Residue replacements in a minibinder against a Gloeobacter violaceus isomerase

The target was 1-(5-phosphoribosyl)-5-[(5-phosphoribosylamino)methylideneamino] imidazole-4-carboxamide isomerase from Gloeobacter violaceus.

Target sequence: MDIIPAIDILDGRCVRLYQGNYQLAETYGEDPVAVACNWAKLGAPRLHVVDLDGARQGMPVHLDALEAIVTQVPCPVQFGGGLRSIEAVSAVLDRGVDRVILGTAAVENPALIRECCERFGGRIAVGLDARGGQVAVRGWRETSEVEVTELAGEMEKLGVSAIVYTDILKDGTLTGPNLVELQRLTDAVKVPIIASGGVGTLADVLYLLALEPRGLQGVIIGRALYTGDVDLAEALRAAGPSRWQDLPPDDVAFA

Starting binder sequence: DPIEKLEELLDKLGDMSEKELFRELREFQFAFVESEDGNDEDAVKEMKEKADKVIKKFRKENQ

Co-folded model of the target and the binder:
Amino acid sequence: MDIIPAIDILDGRCVRLYQGNYQLAETYGEDPVAVACNWAKLGAPRLHVVDLDGARQGMPVHLDALEAIVTQVPCPVQFGGGLRSIEAVSAVLDRGVDRVILGTAAVENPALIRECCERFGGRIAVGLDARGGQVAVRGWRETSEVEVTELAGEMEKLGVSAIVYTDILKDGTLTGPNLVELQRLTDAVKVPIIASGGVGTLADVLYLLALEPRGLQGVIIGRALYTGDVDLAEALRAAGPSRWQDLPPDDVAFA
Amino acid sequence: DPIEKLEELLDKLGDMSEKELFRELREFQFAFVESEDGNDEDAVKEMKEKADKVIKKFRKENQ
Repeated sequence: MDIIPAIDILDGRCVRLYQGNYQLAETYGEDPVAVACNWAKLGAPRLHVVDLDGARQGMPVHLDALEAIVTQVPCPVQFGGGLRSIEAVSAVLDRGVDRVILGTAAVENPALIRECCERFGGRIAVGLDARGGQVAVRGWRETSEVEVTELAGEMEKLGVSAIVYTDILKDGTLTGPNLVELQRLTDAVKVPIIASGGVGTLADVLYLLALEPRGLQGVIIGRALYTGDVDLAEALRAAGPSRWQDLPPDDVAFA
Repeated sequence: DPIEKLEELLDKLGDMSEKELFRELREFQFAFVESEDGNDEDAVKEMKEKADKVIKKFRKENQ
């Protein structure tokens, strides 16, 4: 299972939001590139970069910071925020990003998802944000009647390479991820799932690791890494080798 | 009983390495998720709280 540090960029700074609320942003670093290099030095297998200004504006804003991260870290980088056209997706991928995360388009523009998957296959993931198993829309301000498992099935049919699942009630809370919903999601689709939101302790990481055989590829950890409630090096030792990279050594614990 | 297995770890912490603890916790979590309790939110919460207690006690004894 990949342990993926989150780097959210707002006004050129590394921040964390509480439940996606821009007015509750906390700053954790003046330089997102320096933050990214620190996580990579600690052995992060992947970084999750979000352009929060890009998400609000509907176009990427921090591409210079993104490119600096990609060139300076040895691990794969994934990117989201402001990706509303195939031209924007192409431009981000051309900067050397391993994959992009499309959020809003999963609900509002499935034709864009289809076109991106056809053109850039294997490099397109979607972010599904949910409240109580129902898909959230309009920057998490509204909840649709669409079940997250149903939308995940639709995204799988379009050929997405992974699904980032965010429980918006858990995000930034440190109260633990929505483990029951993650199990429902991993049972409903075969596409790799990445958990996001609510990780607050090493025990949360260890529990998520038990879902790896069911299709959990990784976990995005934000606030808990910046507060020190989760130590990245300890979490990497606890998780052991990822099963979703090359054929891992057969020293992963068996049940 | 998965909860009893976690409590048994508390008695062994003084003789365990970090690698041994993480292996035991991984094995426990795999077994728990496959049990009937793995789909019960209250059982998951109780199990996670006890796993947190085990980890915190291990850190204290290995300062």

All structures and outcomes described here were computed rather than measured, and real binding may differ.

Mutant 1. When it came to E18W in binder helix 2, predicted binding to the target got far worse. E18 had formed a salt bridge with target R237 while lying near the like charge of target E234. Tryptophan removed that repulsion and rested against E234, but gave up the salt bridge, which may have been worth more than either gain. The starting design remained the parent, the best design so far and the basis for the next mutant.

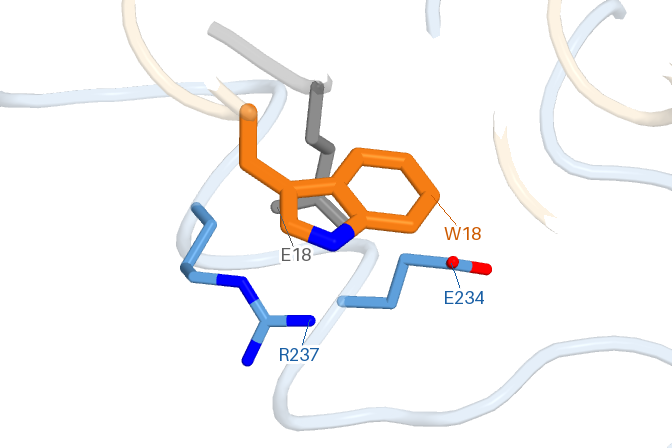
E18W beside target E234 and R237, with the old side chain in gray, the new one in orange and target residues in blue. In every panel, a dashed line is a polar contact in that particular model; the discussion ignores those that don't recur across predictions.

Mutant 2. The consequence of R26I/V33E, both in helix 2, was greatly weakened predicted binding. In the parent, R26 touched target L209 and hydrogen-bonded to the backbone of target A238, while V33 lay against target Y207 and A210. The mutant could not be placed reliably on the target and was dropped. A carboxylate in valine's nonpolar site was a plausible cause, although neither replacement was tested alone.

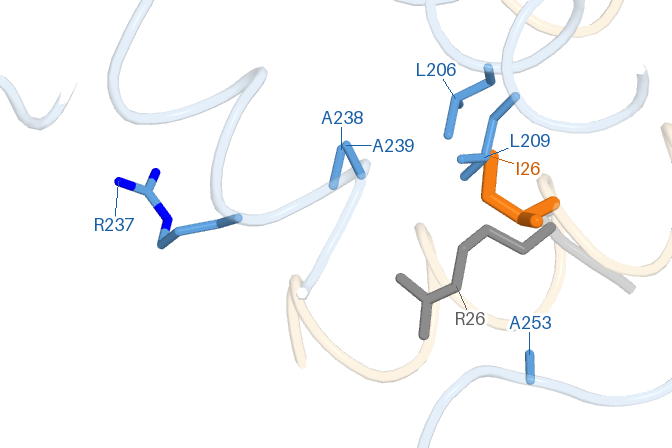
R26I, overlaid on the parent's pose, with target L206, L209 and A238.

Mutant 3. When the binder underwent R26Y/F32Y in helix 2, its complex was predicted to form about as readily as the parent's. Y26 lost arginine's hydrogen bond but met target L209, A210 and W244, whereas Y32 only grazed target Y207, on which F32 had rested. Binder K19 gained a salt bridge with target D246, and binder G38 and D52 each lost a hydrogen bond. Gains and losses may have cancelled, and the parent was kept.

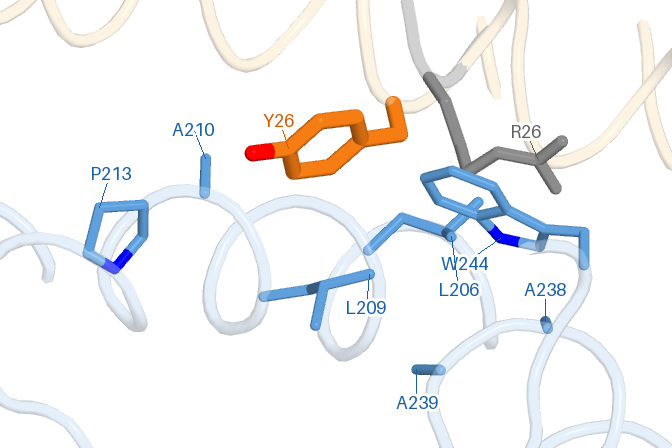
R26Y with target L209, A210, A238 and W244.

Mutant 4. With V33Y/V44E, modelled binding got far worse. The two valines, in helices 2 and 3, had both contacted target Y207, with V33 also reaching target A210 and V44 target L179. No dependable binding geometry emerged, and the pair was discarded. Either the bulk of tyrosine or the charge of glutamate could have disrupted this hydrophobic cluster.

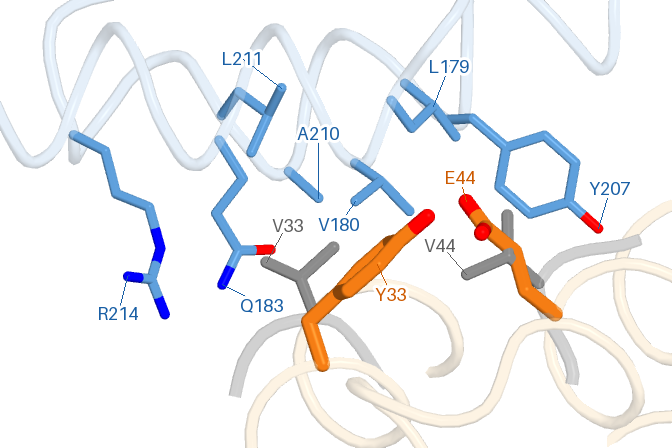
V33Y/V44E with target L179, Y207, A210 and R214.

Mutant 5. The result of M47K in helix 3 was much weaker predicted binding. Lysine still lay against target Y207, as methionine had, but hydrogen bonds from binder R26 to target A238 and from binder G38 to target Y207 disappeared. New contacts with target W244 and Q245 did not compensate. These shifts alone hardly explained so large a loss, and partial burial of the lysine charge may have contributed. M47 was retained.

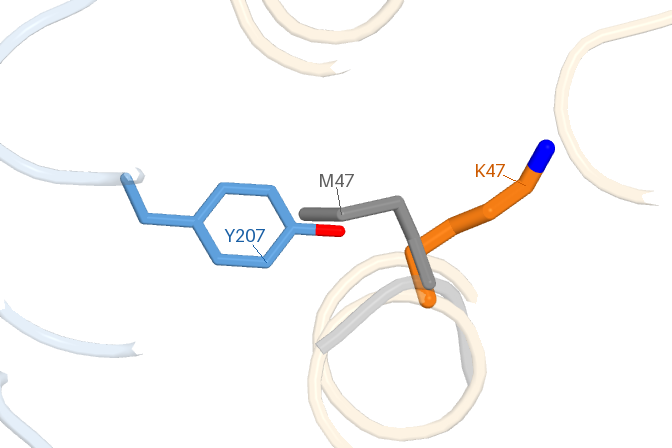
M47K beside target Y207.

Mutant 6. With F22L in helix 2, the complex was expected to form less readily. The phenylalanine ring had spanned target L202, E234, R237 and A238, whereas leucine reached only R237 and A238. The smaller side chain apparently covered too little of this surface despite being hydrophobic, and F22 was kept.

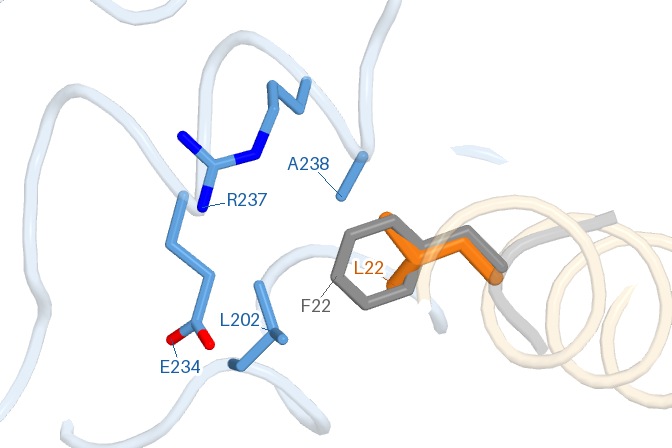
F22L with target L202, E234, R237 and A238.

Mutant 7. As for K48R in helix 3, predicted binding stayed about where it was. Arginine preserved the salt bridge with target D204, added contacts with target T175, G176 and Y207, and hydrogen-bonded to the backbone of target L174. Binder D52 meanwhile lost its hydrogen bond to target T201. The shared positive charge seemed to matter more than the extra reach, and the parent was unchanged.

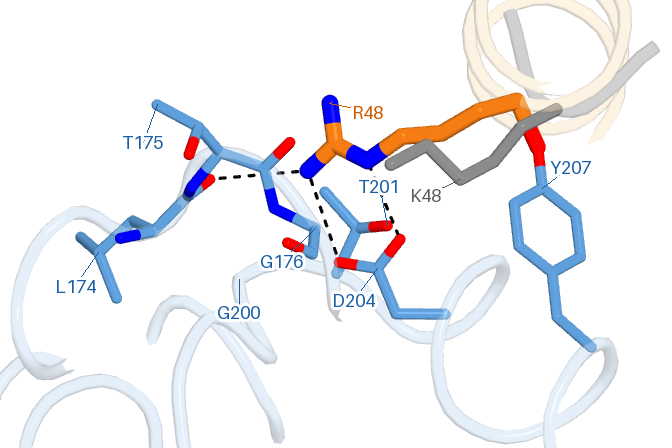
K48R with target L174, T175, G176, D204 and Y207.

Mutant 8. The consequence of I55K in helix 3 was severely weakened binding in the model. Isoleucine had sat against target L202 and A203, and the mutant had no trustworthy placement on the target. Those nonpolar side chains offered no partner for a charge, so burying lysine there was probably costly. The replacement was rejected.

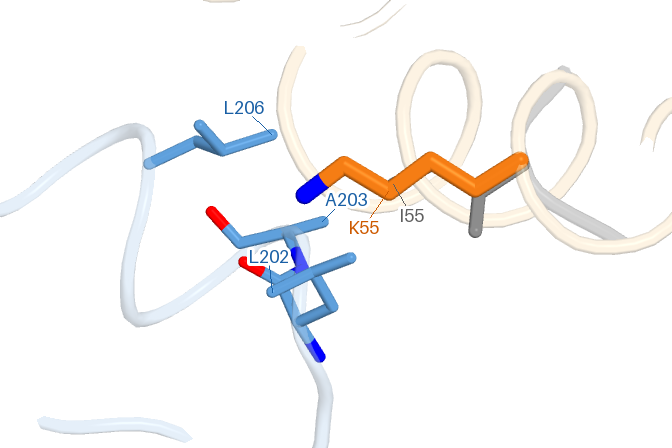
I55K, overlaid on the parent's pose, with target L202, A203 and L206.

Mutant 9. When the binder underwent F22M, its complex was predicted to form less readily. Methionine held on to target L202 and A238 and reached L206, but left E234 and R237. Binder F30 also lost touch with target A210. Together with F22L, this suggested that the site preferred a broad aromatic ring to an aliphatic chain, and F22 again stayed.

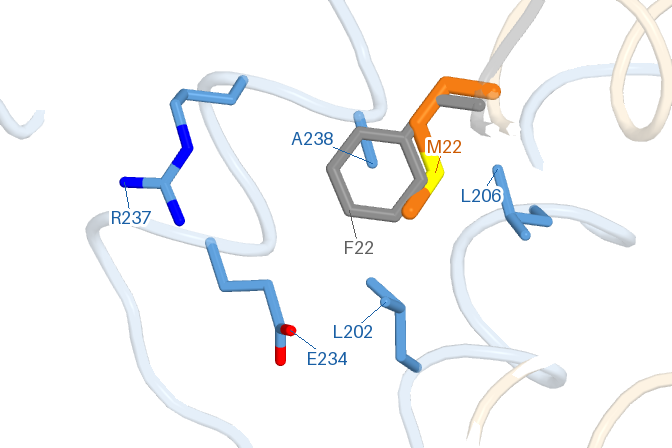
F22M with target L202, L206, E234, R237 and A238.

Mutant 10. When it came to R26Q/N39G, computed binding remained roughly the same. Q26 still touched target L209 and hydrogen-bonded to target Q245 instead of A238. N39, in the loop between binder helices 2 and 3, had only brushed target V180 and Q183, so glycine had little contact to lose. Neither original side chain appeared essential, but the pair was not carried forward.

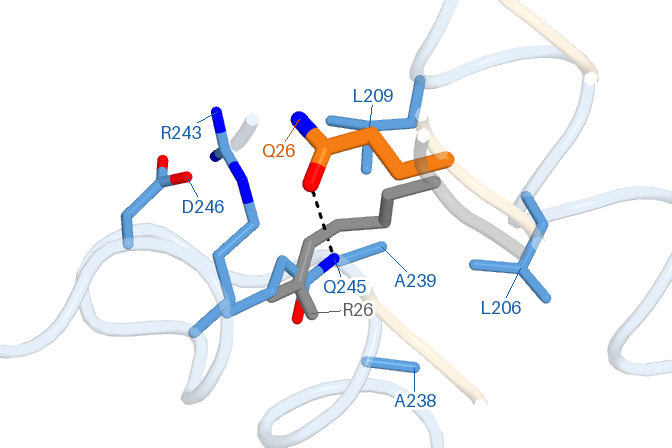
R26Q with target L209, A238 and Q245.

Mutant 11. The effect of G38S, in the same loop, was strengthened predicted binding. The glycine backbone had hydrogen-bonded to target Q183 and Y207, which serine only skimmed. Binder V33 gained contact with target R214, while binder M47 drew away from target Y207 and binder D52 from target T201. The contacts did not readily explain the improvement, though serine may have restricted a flexible loop. This mutant became the parent.

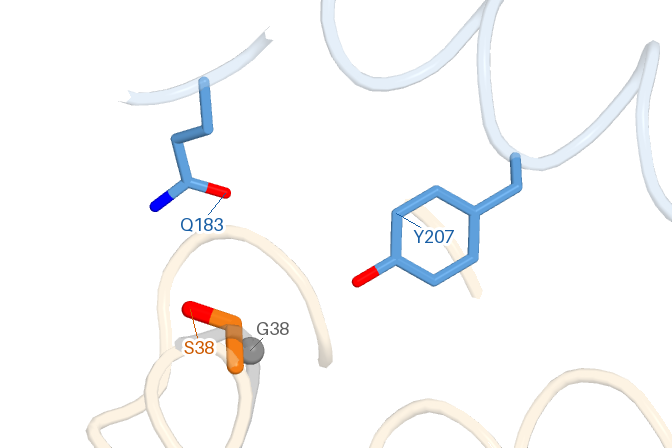
G38S with target Q183 and Y207.

Mutant 12. With L25E/F32Y in helix 2, the complex was expected to form far less readily than that of the new parent. L25 had rested on target L206 and F32 on target Y207, and the mutant could not be positioned with confidence. Because F32Y had been tolerated in mutant 3, albeit in another background, a charge facing L206 was the likelier cause. Both replacements were dropped.

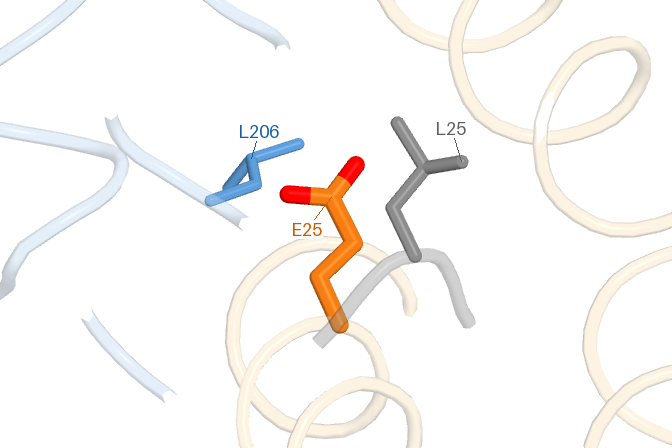
L25E beside target L206.

Mutant 13. In the case of V33I, predicted binding got worse. In this parent, valine contacted target Y207, A210, L211 and R214, and its backbone hydrogen-bonded to R214. Isoleucine kept A210 and L211 and reached target Q183, but lost Y207 and R214. Binder V44 also left Y207, although binder M47 and K48 moved against it. The larger beta-branched side chain may have fitted awkwardly, and V33 was retained.

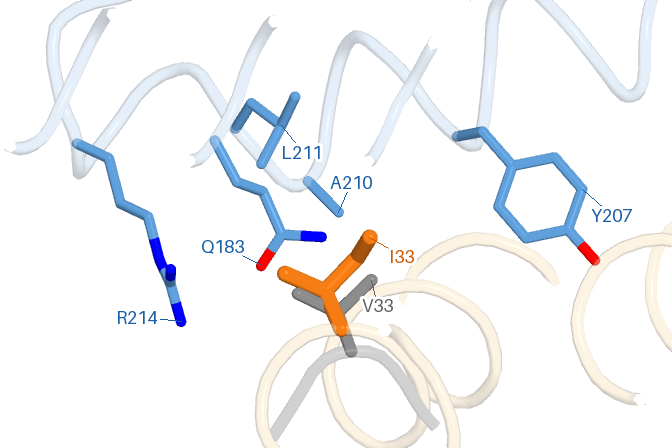
V33I with target Q183, Y207, A210, L211 and R214.

Mutant 14. The consequence of Q29F in helix 2 was stronger modelled binding. Phenylalanine lay against target L206 and Y207, just as glutamine had, and binder D52 recovered its hydrogen bond to target T201. A nonpolar ring probably suited the leucine and tyrosine better than a polar amide, which must shed water to be buried. Q29F joined G38S in the parent.

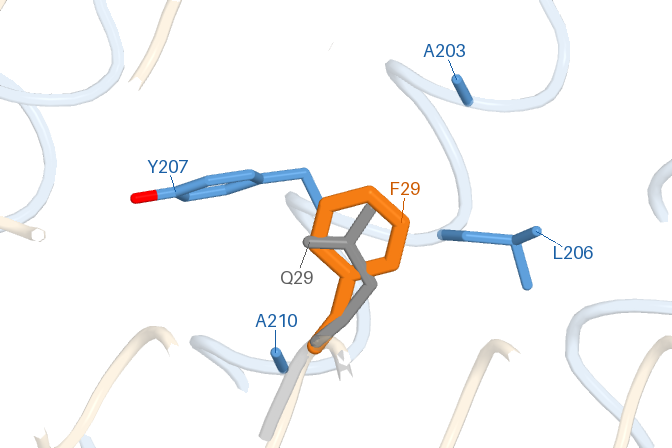
Q29F with target A203, L206, Y207 and A210.

Mutant 15. When the binder underwent L25M/R59Q, its complex was predicted to form about as readily as before. In helix 2, methionine made only glancing contact with target L206, against which leucine had nestled. In helix 3, glutamine exchanged arginine's salt bridge with target E234 for a hydrogen bond. Each site kept compatible chemistry, which may explain the tolerance, and the parent stood.

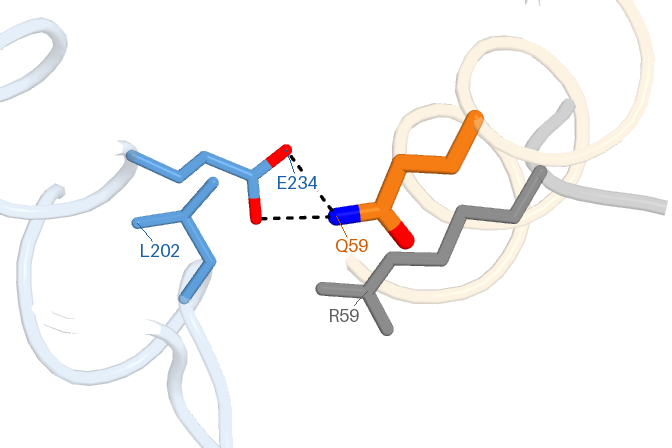
R59Q with target L202 and E234.

Mutant 16. As for D52Q in helix 3, expected binding stayed about where it was. Aspartate had touched and hydrogen-bonded to target T201. Glutamine still touched T201 but extended to target A203 and bonded to its backbone instead. One polar contact apparently substituted for another, and the replacement was not adopted.

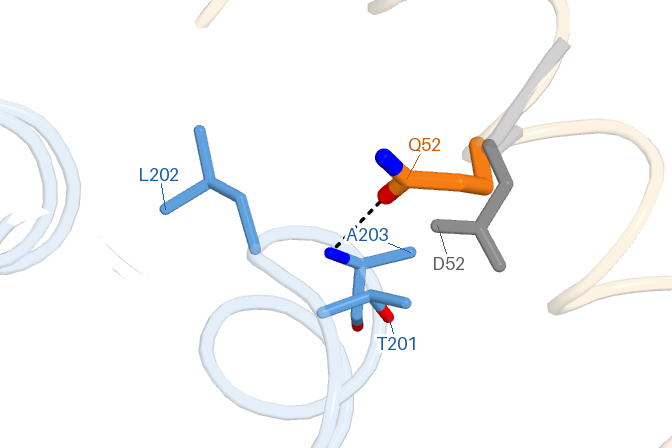
D52Q with target T201, L202 and A203.

Mutant 17. The result of R26I/V33L was strengthened predicted binding. I26 gave up the hydrogen bond to target A238 and lay across target L206, L209 and A210. L33 kept target Y207, A210 and L211 and the backbone hydrogen bond to target R214, and binder F22 gained target L206. Broader hydrophobic coverage was a plausible explanation, but neither replacement could be credited alone. The presence of R26I here also pointed to V33E as the likelier liability in mutant 2. Both replacements were kept.

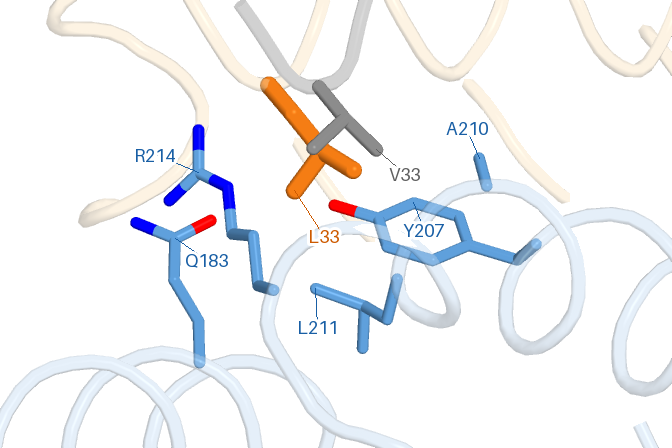
V33L with target Y207, A210, L211 and R214.

The best design overall was mutant 17, which carried R26I/Q29F/V33L/G38S. Its interface was modelled with confidence, and its predicted binding was far better than that of the starting design.

Final binder sequence: DPIEKLEELLDKLGDMSEKELFRELIEFFFAFLESEDSNDEDAVKEMKEKADKVIKKFRKENQ

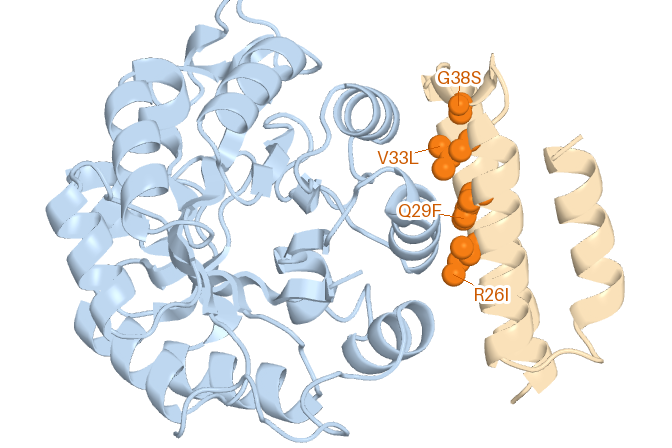
The final complex, with the target in pale blue, the binder in pale orange and the side chains of R26I/Q29F/V33L/G38S as orange spheres.

Taken together, the predictions favored a continuous hydrophobic face against target L202, A203, L206, Y207, L209, A210 and L211. Binder helix 2 supplied F22, L25, I26, F29, F32 and L33, and helix 3 supplied V44 and I55. Phenylalanine was preferred at binder positions 22 and 29. Position 26 accepted varied side chains and did best as isoleucine paired with L33, while position 33 appeared sensitive to shape, accommodating valine or leucine. Serine was preferred to glycine at loop position 38, and in the final model both S38 and N39 hydrogen-bonded to target Q183.

Around this face, the favored design paired binder E18 with target R237, binder E34 with target R214, binder K48 with target D204 and binder R59 with target E234. Arginine at binder position 48 and glutamine at 52 or 59 were tolerated without benefit. The predictions argued against tryptophan at 18, leucine or methionine at 22 and isoleucine at 33. Above all, they disfavored charge on the hydrophobic face: every mutant that placed one at binder position 25, 33, 44, 47 or 55 fared far worse, although only at 47 and 55 was that replacement tested alone.